The target is the tRNA threonylcarbamoyladenosine biosynthesis protein TsaE from Flavobacteriales, or possibly one domain of it: MATLTELGRWSMQGLESLPEVARALGEALPHGGVVAIHGAMGAGKTTLVRQLLASWNVEEEGASPTFGLVHHHAVHREGGVQEVRHMDLYRLENEEEAERSGIAEMLTDGALNLVEWPERIPGLMPDDAWLIEMKVEADDSRTCILSQLRG

The starting design is a 64-residue minibinder: LELDPDVDPSDRWQFLFVFRRRLRRMGLDPDDIEEPPPGLAARFERIDGTVLYRMADGEIYRER

The two are predicted to dock like this:
Amino acid sequence: MATLTELGRWSMQGLESLPEVARALGEALPHGGVVAIHGAMGAGKTTLVRQLLASWNVEEEGASPTFGLVHHHAVHREGGVQEVRHMDLYRLENEEEAERSGIAEMLTDGALNLVEWPERIPGLMPDDAWLIEMKVEADDSRTCILSQLRG
Amino acid sequence: LELDPDVDPSDRWQFLFVFRRRLRRMGLDPDDIEEPPPGLAARFERIDGTVLYRMADGEIYRER
């Protein structure tokens, strides 16, 4: 039986609260593996990723390389400089494309992967994936929920 | 366990994520499934200690 454990929940009246939420998430998230980020278009997922990277003092000098759907970043966290990938899978056709393009291998090589639109690759999510949900409420406020999968 | 008709919609997405992942790993296409296979279950622990289950009948139950 798969188990999901909620690790945190934040309510936001607007996106101006994202930097504070991202700081809290940045302290809780692992140093490697997969963080699956779900939410409707316009929910603030990409902004959240940018704020997470900022909370980790992402290196802004020089261009961050982009290879297809994957953006590579160097960040400064406890333990030193680390690689973090931001994947926006909205345009990914299927899991077979993720395998052919090297995305599937990246998910398991020890770097941290922040994955938008994880619904495109549900079978490739690891047994210990971290889940972030960005929910837009009826009054345009947001709820951010962090949980971890086991099994 | 008791049926929980007021389940938070975010809990539903997280259960769907787990089940779609499980279906794909079984070699099934979650978008083509009319009925989920029997025996699918997932457990969700909220930060406040509430425990929810989604059972094979598709309903969500709360642990007392």

The binder's first helix lies across a target surface that includes H38, P118, M125 and L131, with the acidic E95 and D127 alongside. Its first strand pairs with the target's N-terminal stretch, from A2 to E6. Every structure and binding effect here is computed rather than measured. Each step mutates the incumbent, the best binder so far.

## Step 1: positions 22, 24 and 43

Three mutations come together: R to V at position 22, R to L at position 24 and R to L at position 43. R22 grazes target M1 and A2, while R24 forms a salt bridge with target E95 and rests on P122. R43 shares backbone hydrogen bonds with target A2 and L4 and leans on T3.

The variant scores far below the incumbent. No reliable binding pose emerges, and the loss cannot be assigned to any one arginine.

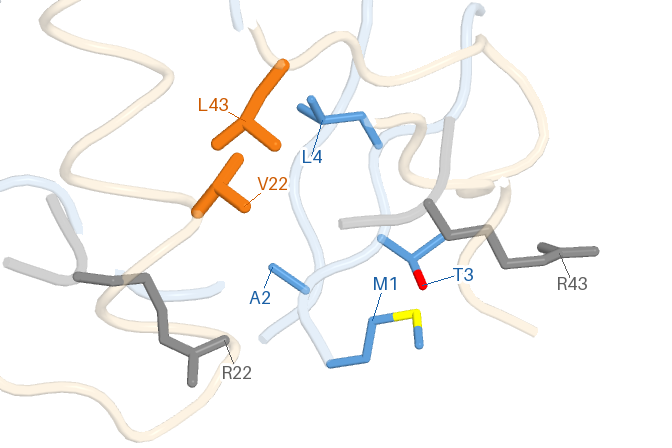
R to L at position 43 and R to V at position 22, overlaid on the earlier pose near target M1 to L4, with old side chains gray, new ones orange and target residues blue. Dashes in these pictures mark polar contacts in a single prediction; the text goes by what most predictions agree on, which may be fewer bonds.

## Step 2: position 44

The mutation is F to Y at position 44, where the ring lies against target L4 and E6.

This scores above the incumbent and is carried forward. Y44 keeps both contacts and adds a hydrogen bond to target E6, while binder Q14 gains one to target E133. The hydroxyl probably helps by giving an acidic neighbour a partner without sacrificing ring packing.

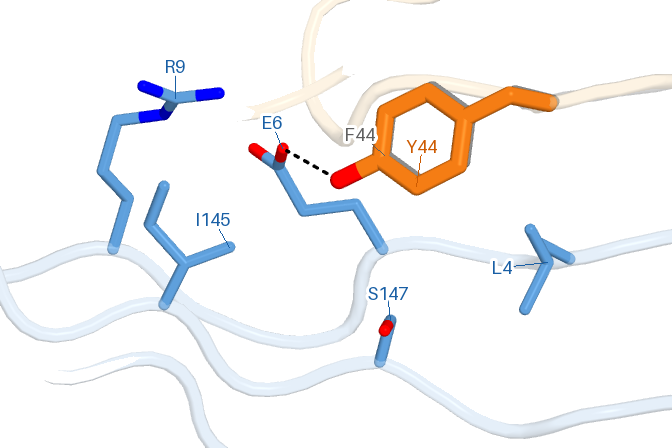
F to Y at position 44, with target L4, E6 and R9.

## Step 3: positions 18, 24 and 42

This step combines V to I at position 18, R to H at position 24 and A to M at position 42. V18 touches target L4, R24 meets target E95 and G123, and A42 skims target M1 and A2.

Together they score below the incumbent. I18 extends to target L149 and binder E45 gains a hydrogen bond to target T5, but H24 loses the salt bridge and M42 stays peripheral. Which mutation is responsible is unclear.

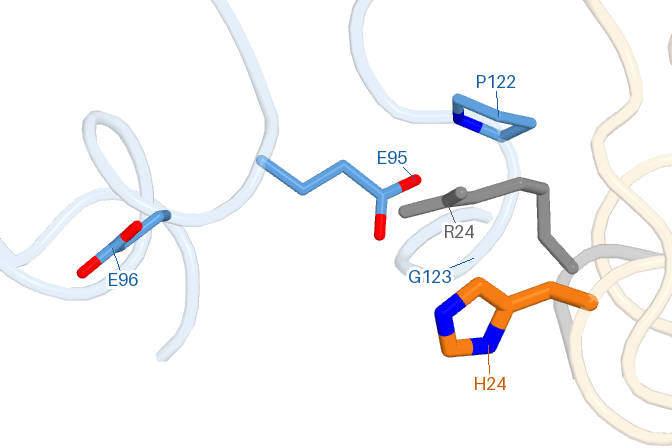
R to H at position 24, with target E95, P122 and G123.

## Step 4: position 25

R to N at position 25 replaces a helix residue that rests on target G123 and pairs with the charge of D127.

The result scores far below the incumbent, with no dependable pose. Asparagine is short and neutral, so losing that salt bridge is a likely cause.

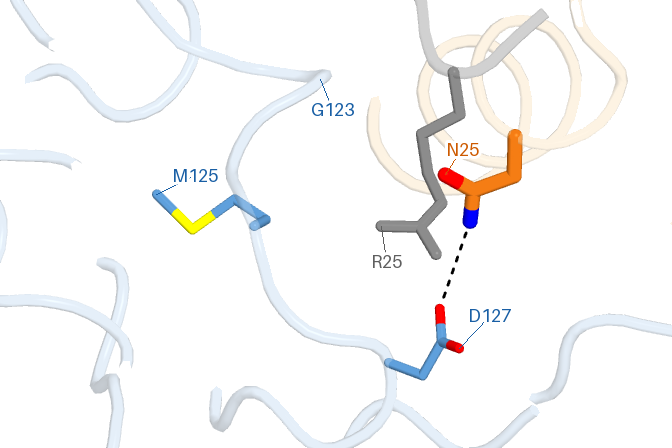
R to N at position 25, with target G123, M125 and D127.

## Step 5: position 21

Next is R to L at position 21. This helix arginine lies against target P122, M125 and L149, hydrogen-bonds to the M125 backbone and forms a salt bridge with D127.

Leucine scores far below the incumbent, and the binder cannot be placed with confidence. The site seems to need both parts of arginine: the hydrocarbon stem for packing and the charged tip for polar bonds.

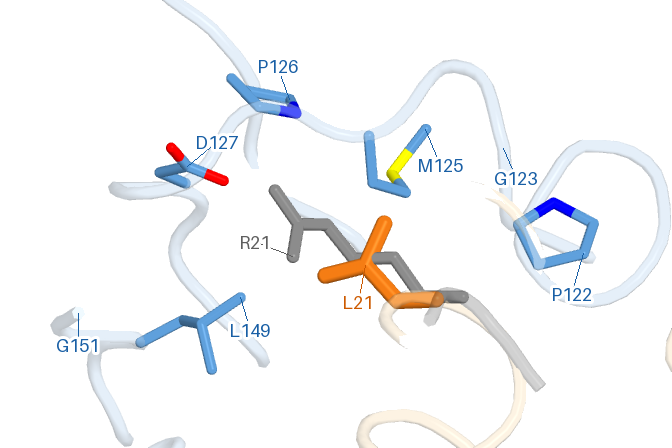
R to L at position 21, with target P122, M125, D127 and L149.

## Step 6: position 43

R to F at position 43 alters a strand residue that touches target M1 and pairs with the backbone of A2 and L4.

It scores far below the incumbent and yields no trustworthy pose. Phenylalanine could in principle make the same backbone bonds, which suggests that the arginine side chain matters too.

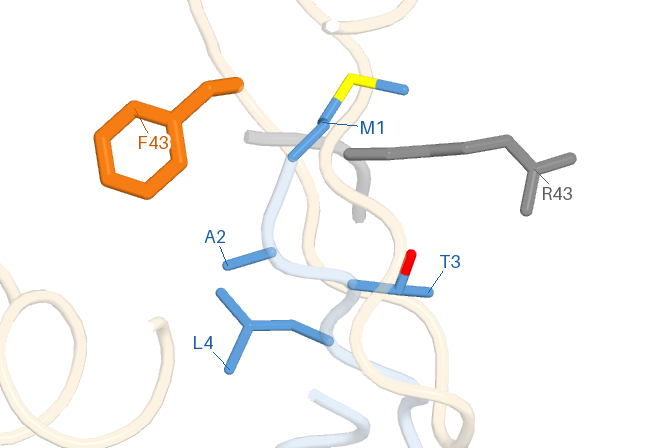
R to F at position 43, overlaid on the earlier pose near target M1 to L4.

## Step 7: position 47

In the loop after the binder's first strand comes I to R at position 47. The isoleucine sits against target E6 and makes a backbone hydrogen bond with it.

The mutant scores far below the incumbent, and its placement is uncertain. Although arginine complements the glutamate's charge, a compact, branched side chain may fit this loop better.

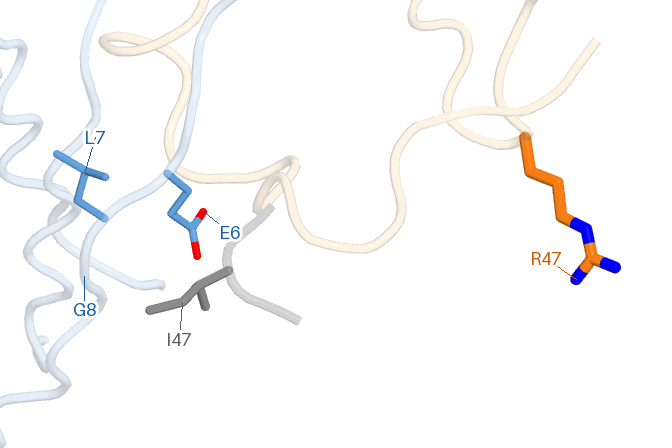
I to R at position 47, overlaid on the earlier pose near target E6, L7 and G8.

## Step 8: positions 11, 13 and 42

The mutations are D to V at position 11, W to E at position 13 and A to V at position 42. D11 sits near the like charge of target E6. W13 contacts target H38, L131 and E133 and hydrogen-bonds to H38 and E119. A42 brushes target M1 and A2.

This combination scores far above the incumbent, and all three mutations are kept. V11 lightly touches target R9 and I145, V42 grazes target A2, and E13 lies against target E133 despite their shared charge. Binder S10 now packs against target I145, and binder Q14 against target L131 and E133, though some contacts go, including binder D8's salt bridge to target K135. Relief of repulsion at position 11 or a resettled helix could explain the gain, but no mutation is tested alone.

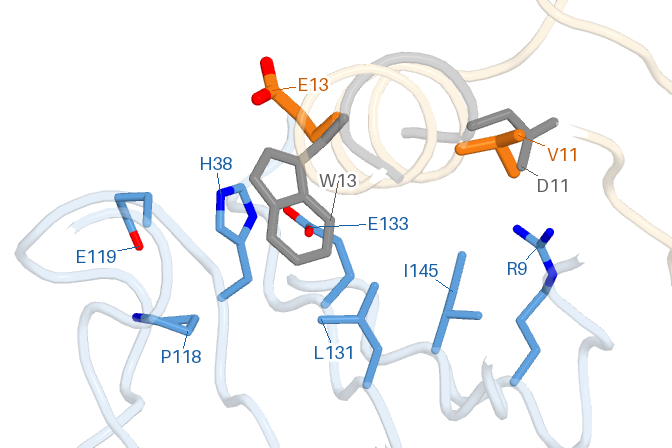
W to E at position 13 and D to V at position 11, with target R9, H38, E133 and I145.

## Step 9: positions 41, 43 and 46

The strand receives A to K at position 41, R to D at position 43 and R to V at position 46. A41 skims target M1 and A2, R43 adds contacts with target M1 and T3 to its backbone pairing, and R46 lies near the positive target R9.

The trio scores far below the incumbent, without a credible pose. Aspartate generally suits strands poorly, making position 43 a suspect, though the others may contribute.

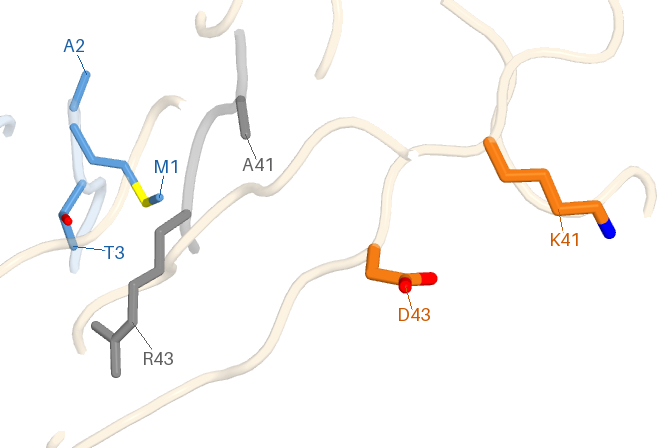
R to D at position 43 and A to K at position 41, overlaid on the earlier pose near target M1, A2 and T3.

## Step 10: positions 14, 24 and 47

Here Q to F at position 14 joins R to A at position 24 and I to D at position 47. Q14 touches target L131 and E133 and hydrogen-bonds to S147. R24 engages target E95, P122 and G123, and I47 rests on target E6.

The design scores below the incumbent. F14 spreads onto target I145 but gives up the hydrogen bond, A24 keeps only target P122, and D47 puts a negative charge beside target E6. Any of these costs might outweigh the added packing.

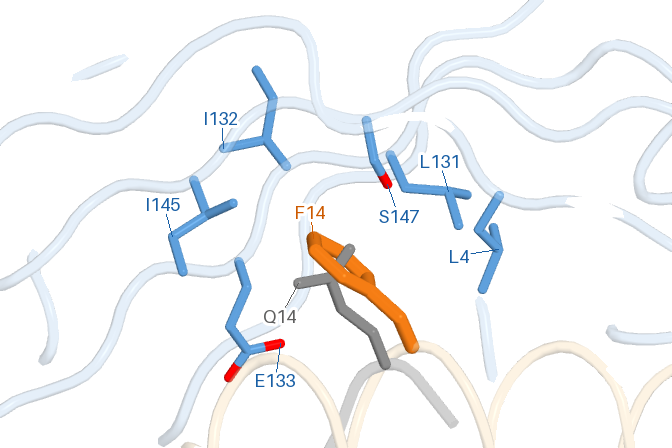
Q to F at position 14, with target L131, E133, I145 and S147.

## Step 11: position 24

R to H at position 24 now comes alone, replacing the arginine that bridges to target E95 and touches P122 and G123.

It scores about level with the incumbent, which stays. H24 hydrogen-bonds to target E95 and still touches P122, so the salt bridge appears replaceable. This hints that the other mutations caused the drop in step 3, although the background differs.

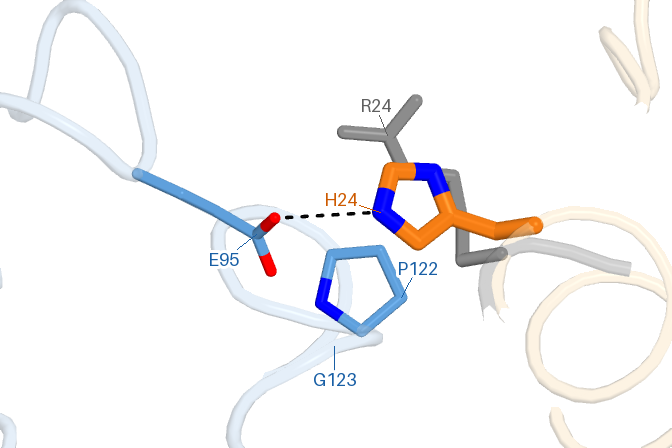
R to H at position 24, with target E95, P122 and G123.

## Step 12: position 43

R to Y at position 43 exchanges the side chain lying against target M1 and T3.

Tyrosine scores far below the incumbent and gives no convincing pose. As with phenylalanine, a rigid, neutral ring seems a poor substitute for flexible, positive arginine.

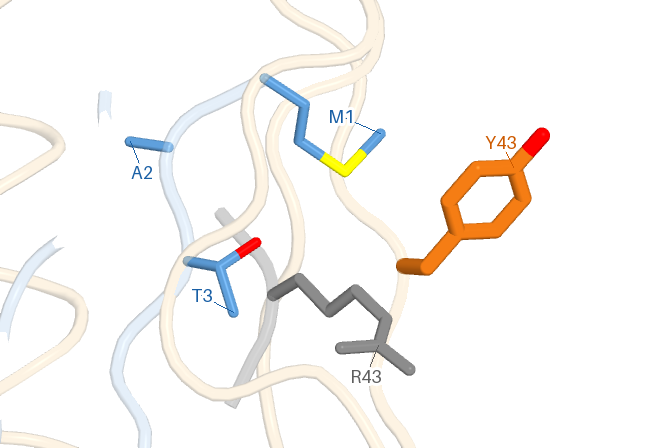
R to Y at position 43, overlaid on the earlier pose near target M1, A2 and T3.

## Step 13: position 43

R to E at position 43 reverses the charge beside target M1 and T3.

The reversal scores far below the incumbent. E43 keeps the backbone bonds to target A2 and L4 but loses the side-chain packing, and binder A41 replaces binder Y53 against target M1. Strand pairing alone is apparently not enough.

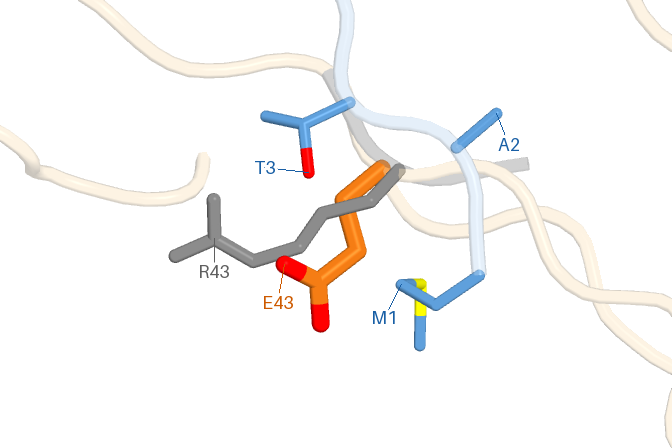
R to E at position 43, with target M1, A2 and T3.

## Step 14: position 22

R to D at position 22 reverses the charge of a helix residue resting on target A2.

Aspartate scores above the incumbent and is adopted. D22 only grazes target A2, and binder R25 loses its hydrogen bonds to the backbone of target G123 and M125. These contacts do not explain the gain; one possibility is less repulsion within the binder's arginine-rich helix.

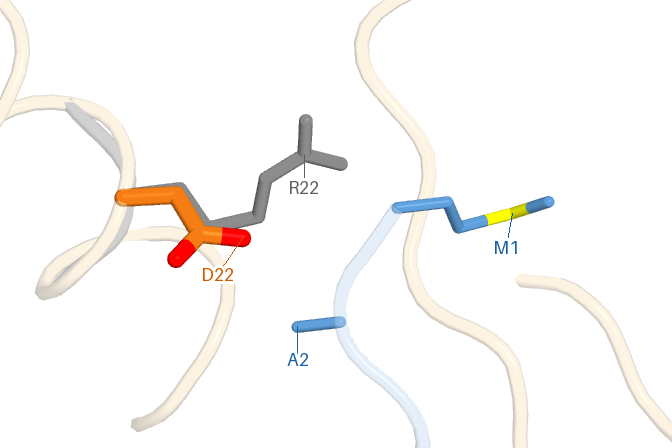
R to D at position 22, with target M1 and A2.

## Step 15: position 22

D to W at position 22 puts a large ring where aspartate brushes target A2.

This variant scores far below the incumbent. W22 finds no lasting partner on the target, while binder S10 and Q14 lose their packing against target I145 and E133, respectively. Added bulk or the lost negative charge may unsettle the helix.

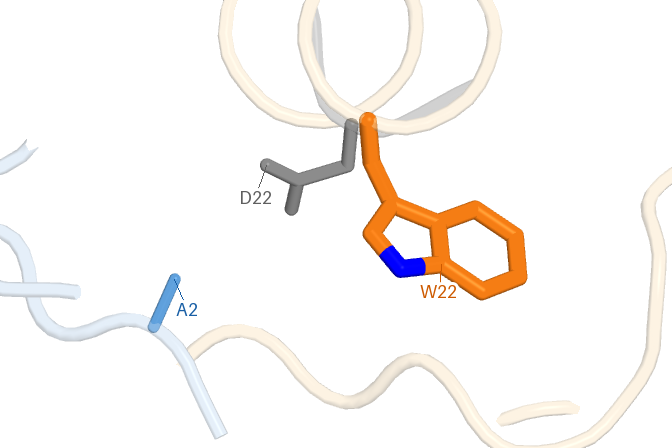
D to W at position 22, with target A2.

## Step 16: position 17

F to L at position 17 changes a helix residue nestled among target A36, H38, P118, E119, M125 and L131.

Leucine scores roughly even with the incumbent, so F17 remains. L17 reaches all of those residues except A36, suggesting that a smaller hydrophobic side chain can serve here.

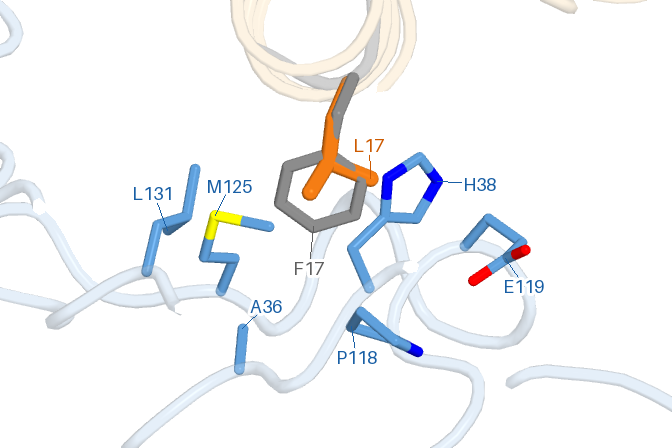
F to L at position 17, with target A36, H38, P118, M125 and L131.

## Step 17: position 17

F to Y at position 17 adds a hydroxyl to the ring in that same target patch.

The mutation scores below the incumbent. Y17 loses target A36, and binder R24 loses its salt bridge to target E95. Since leucine gives up A36 at no evident cost, the likelier problem is a polar group in largely nonpolar surroundings.

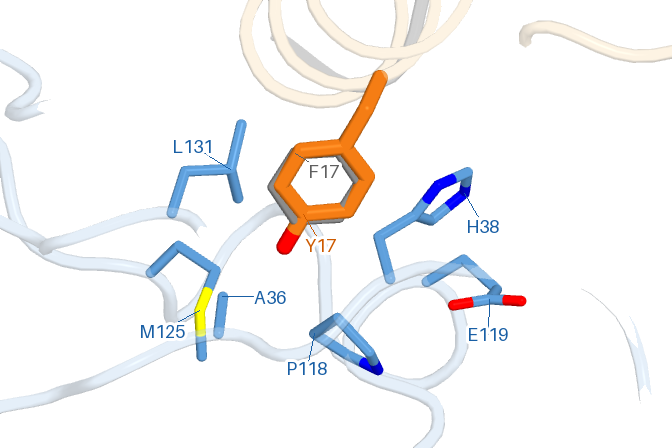
F to Y at position 17, with target A36, H38, P118, M125 and L131.

## The resulting design

The best design is the incumbent from step 14, which scores far above the start and has a confidently predicted interface. It carries Y44 from step 2, V11, E13 and V42 from step 8, and D22 from step 14: LELDPDVDPSVREQFLFVFRRDLRRMGLDPDDIEEPPPGLAVRYERIDGTVLYRMADGEIYRER

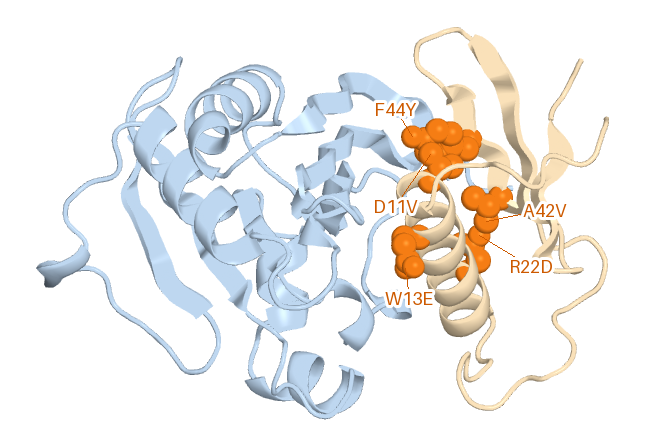
The whole final complex, with the target pale blue, the binder pale orange and side chains that differ from the start as orange spheres.

Against this target, the predictions favor a helix with arginines at binder positions 21 and 25, both reaching target D127, and phenylalanine or leucine at position 17 for the patch around target M125 and L131. Position 24 accepts arginine or histidine opposite target E95. Along the binder's strand and the loop beyond it, they favor backbone pairing with target A2, L4 and E6, arginine at position 43, and tyrosine at 44 and isoleucine at 47 against target E6. Binder V11, E13 and V42 are favored as a set, and aspartate is preferred at the peripheral position 22.

The predictions argue against removing the binder's arginines at 21, 25 or 43, and against tyrosine at 17, tryptophan at 22 or a charged side chain at 47.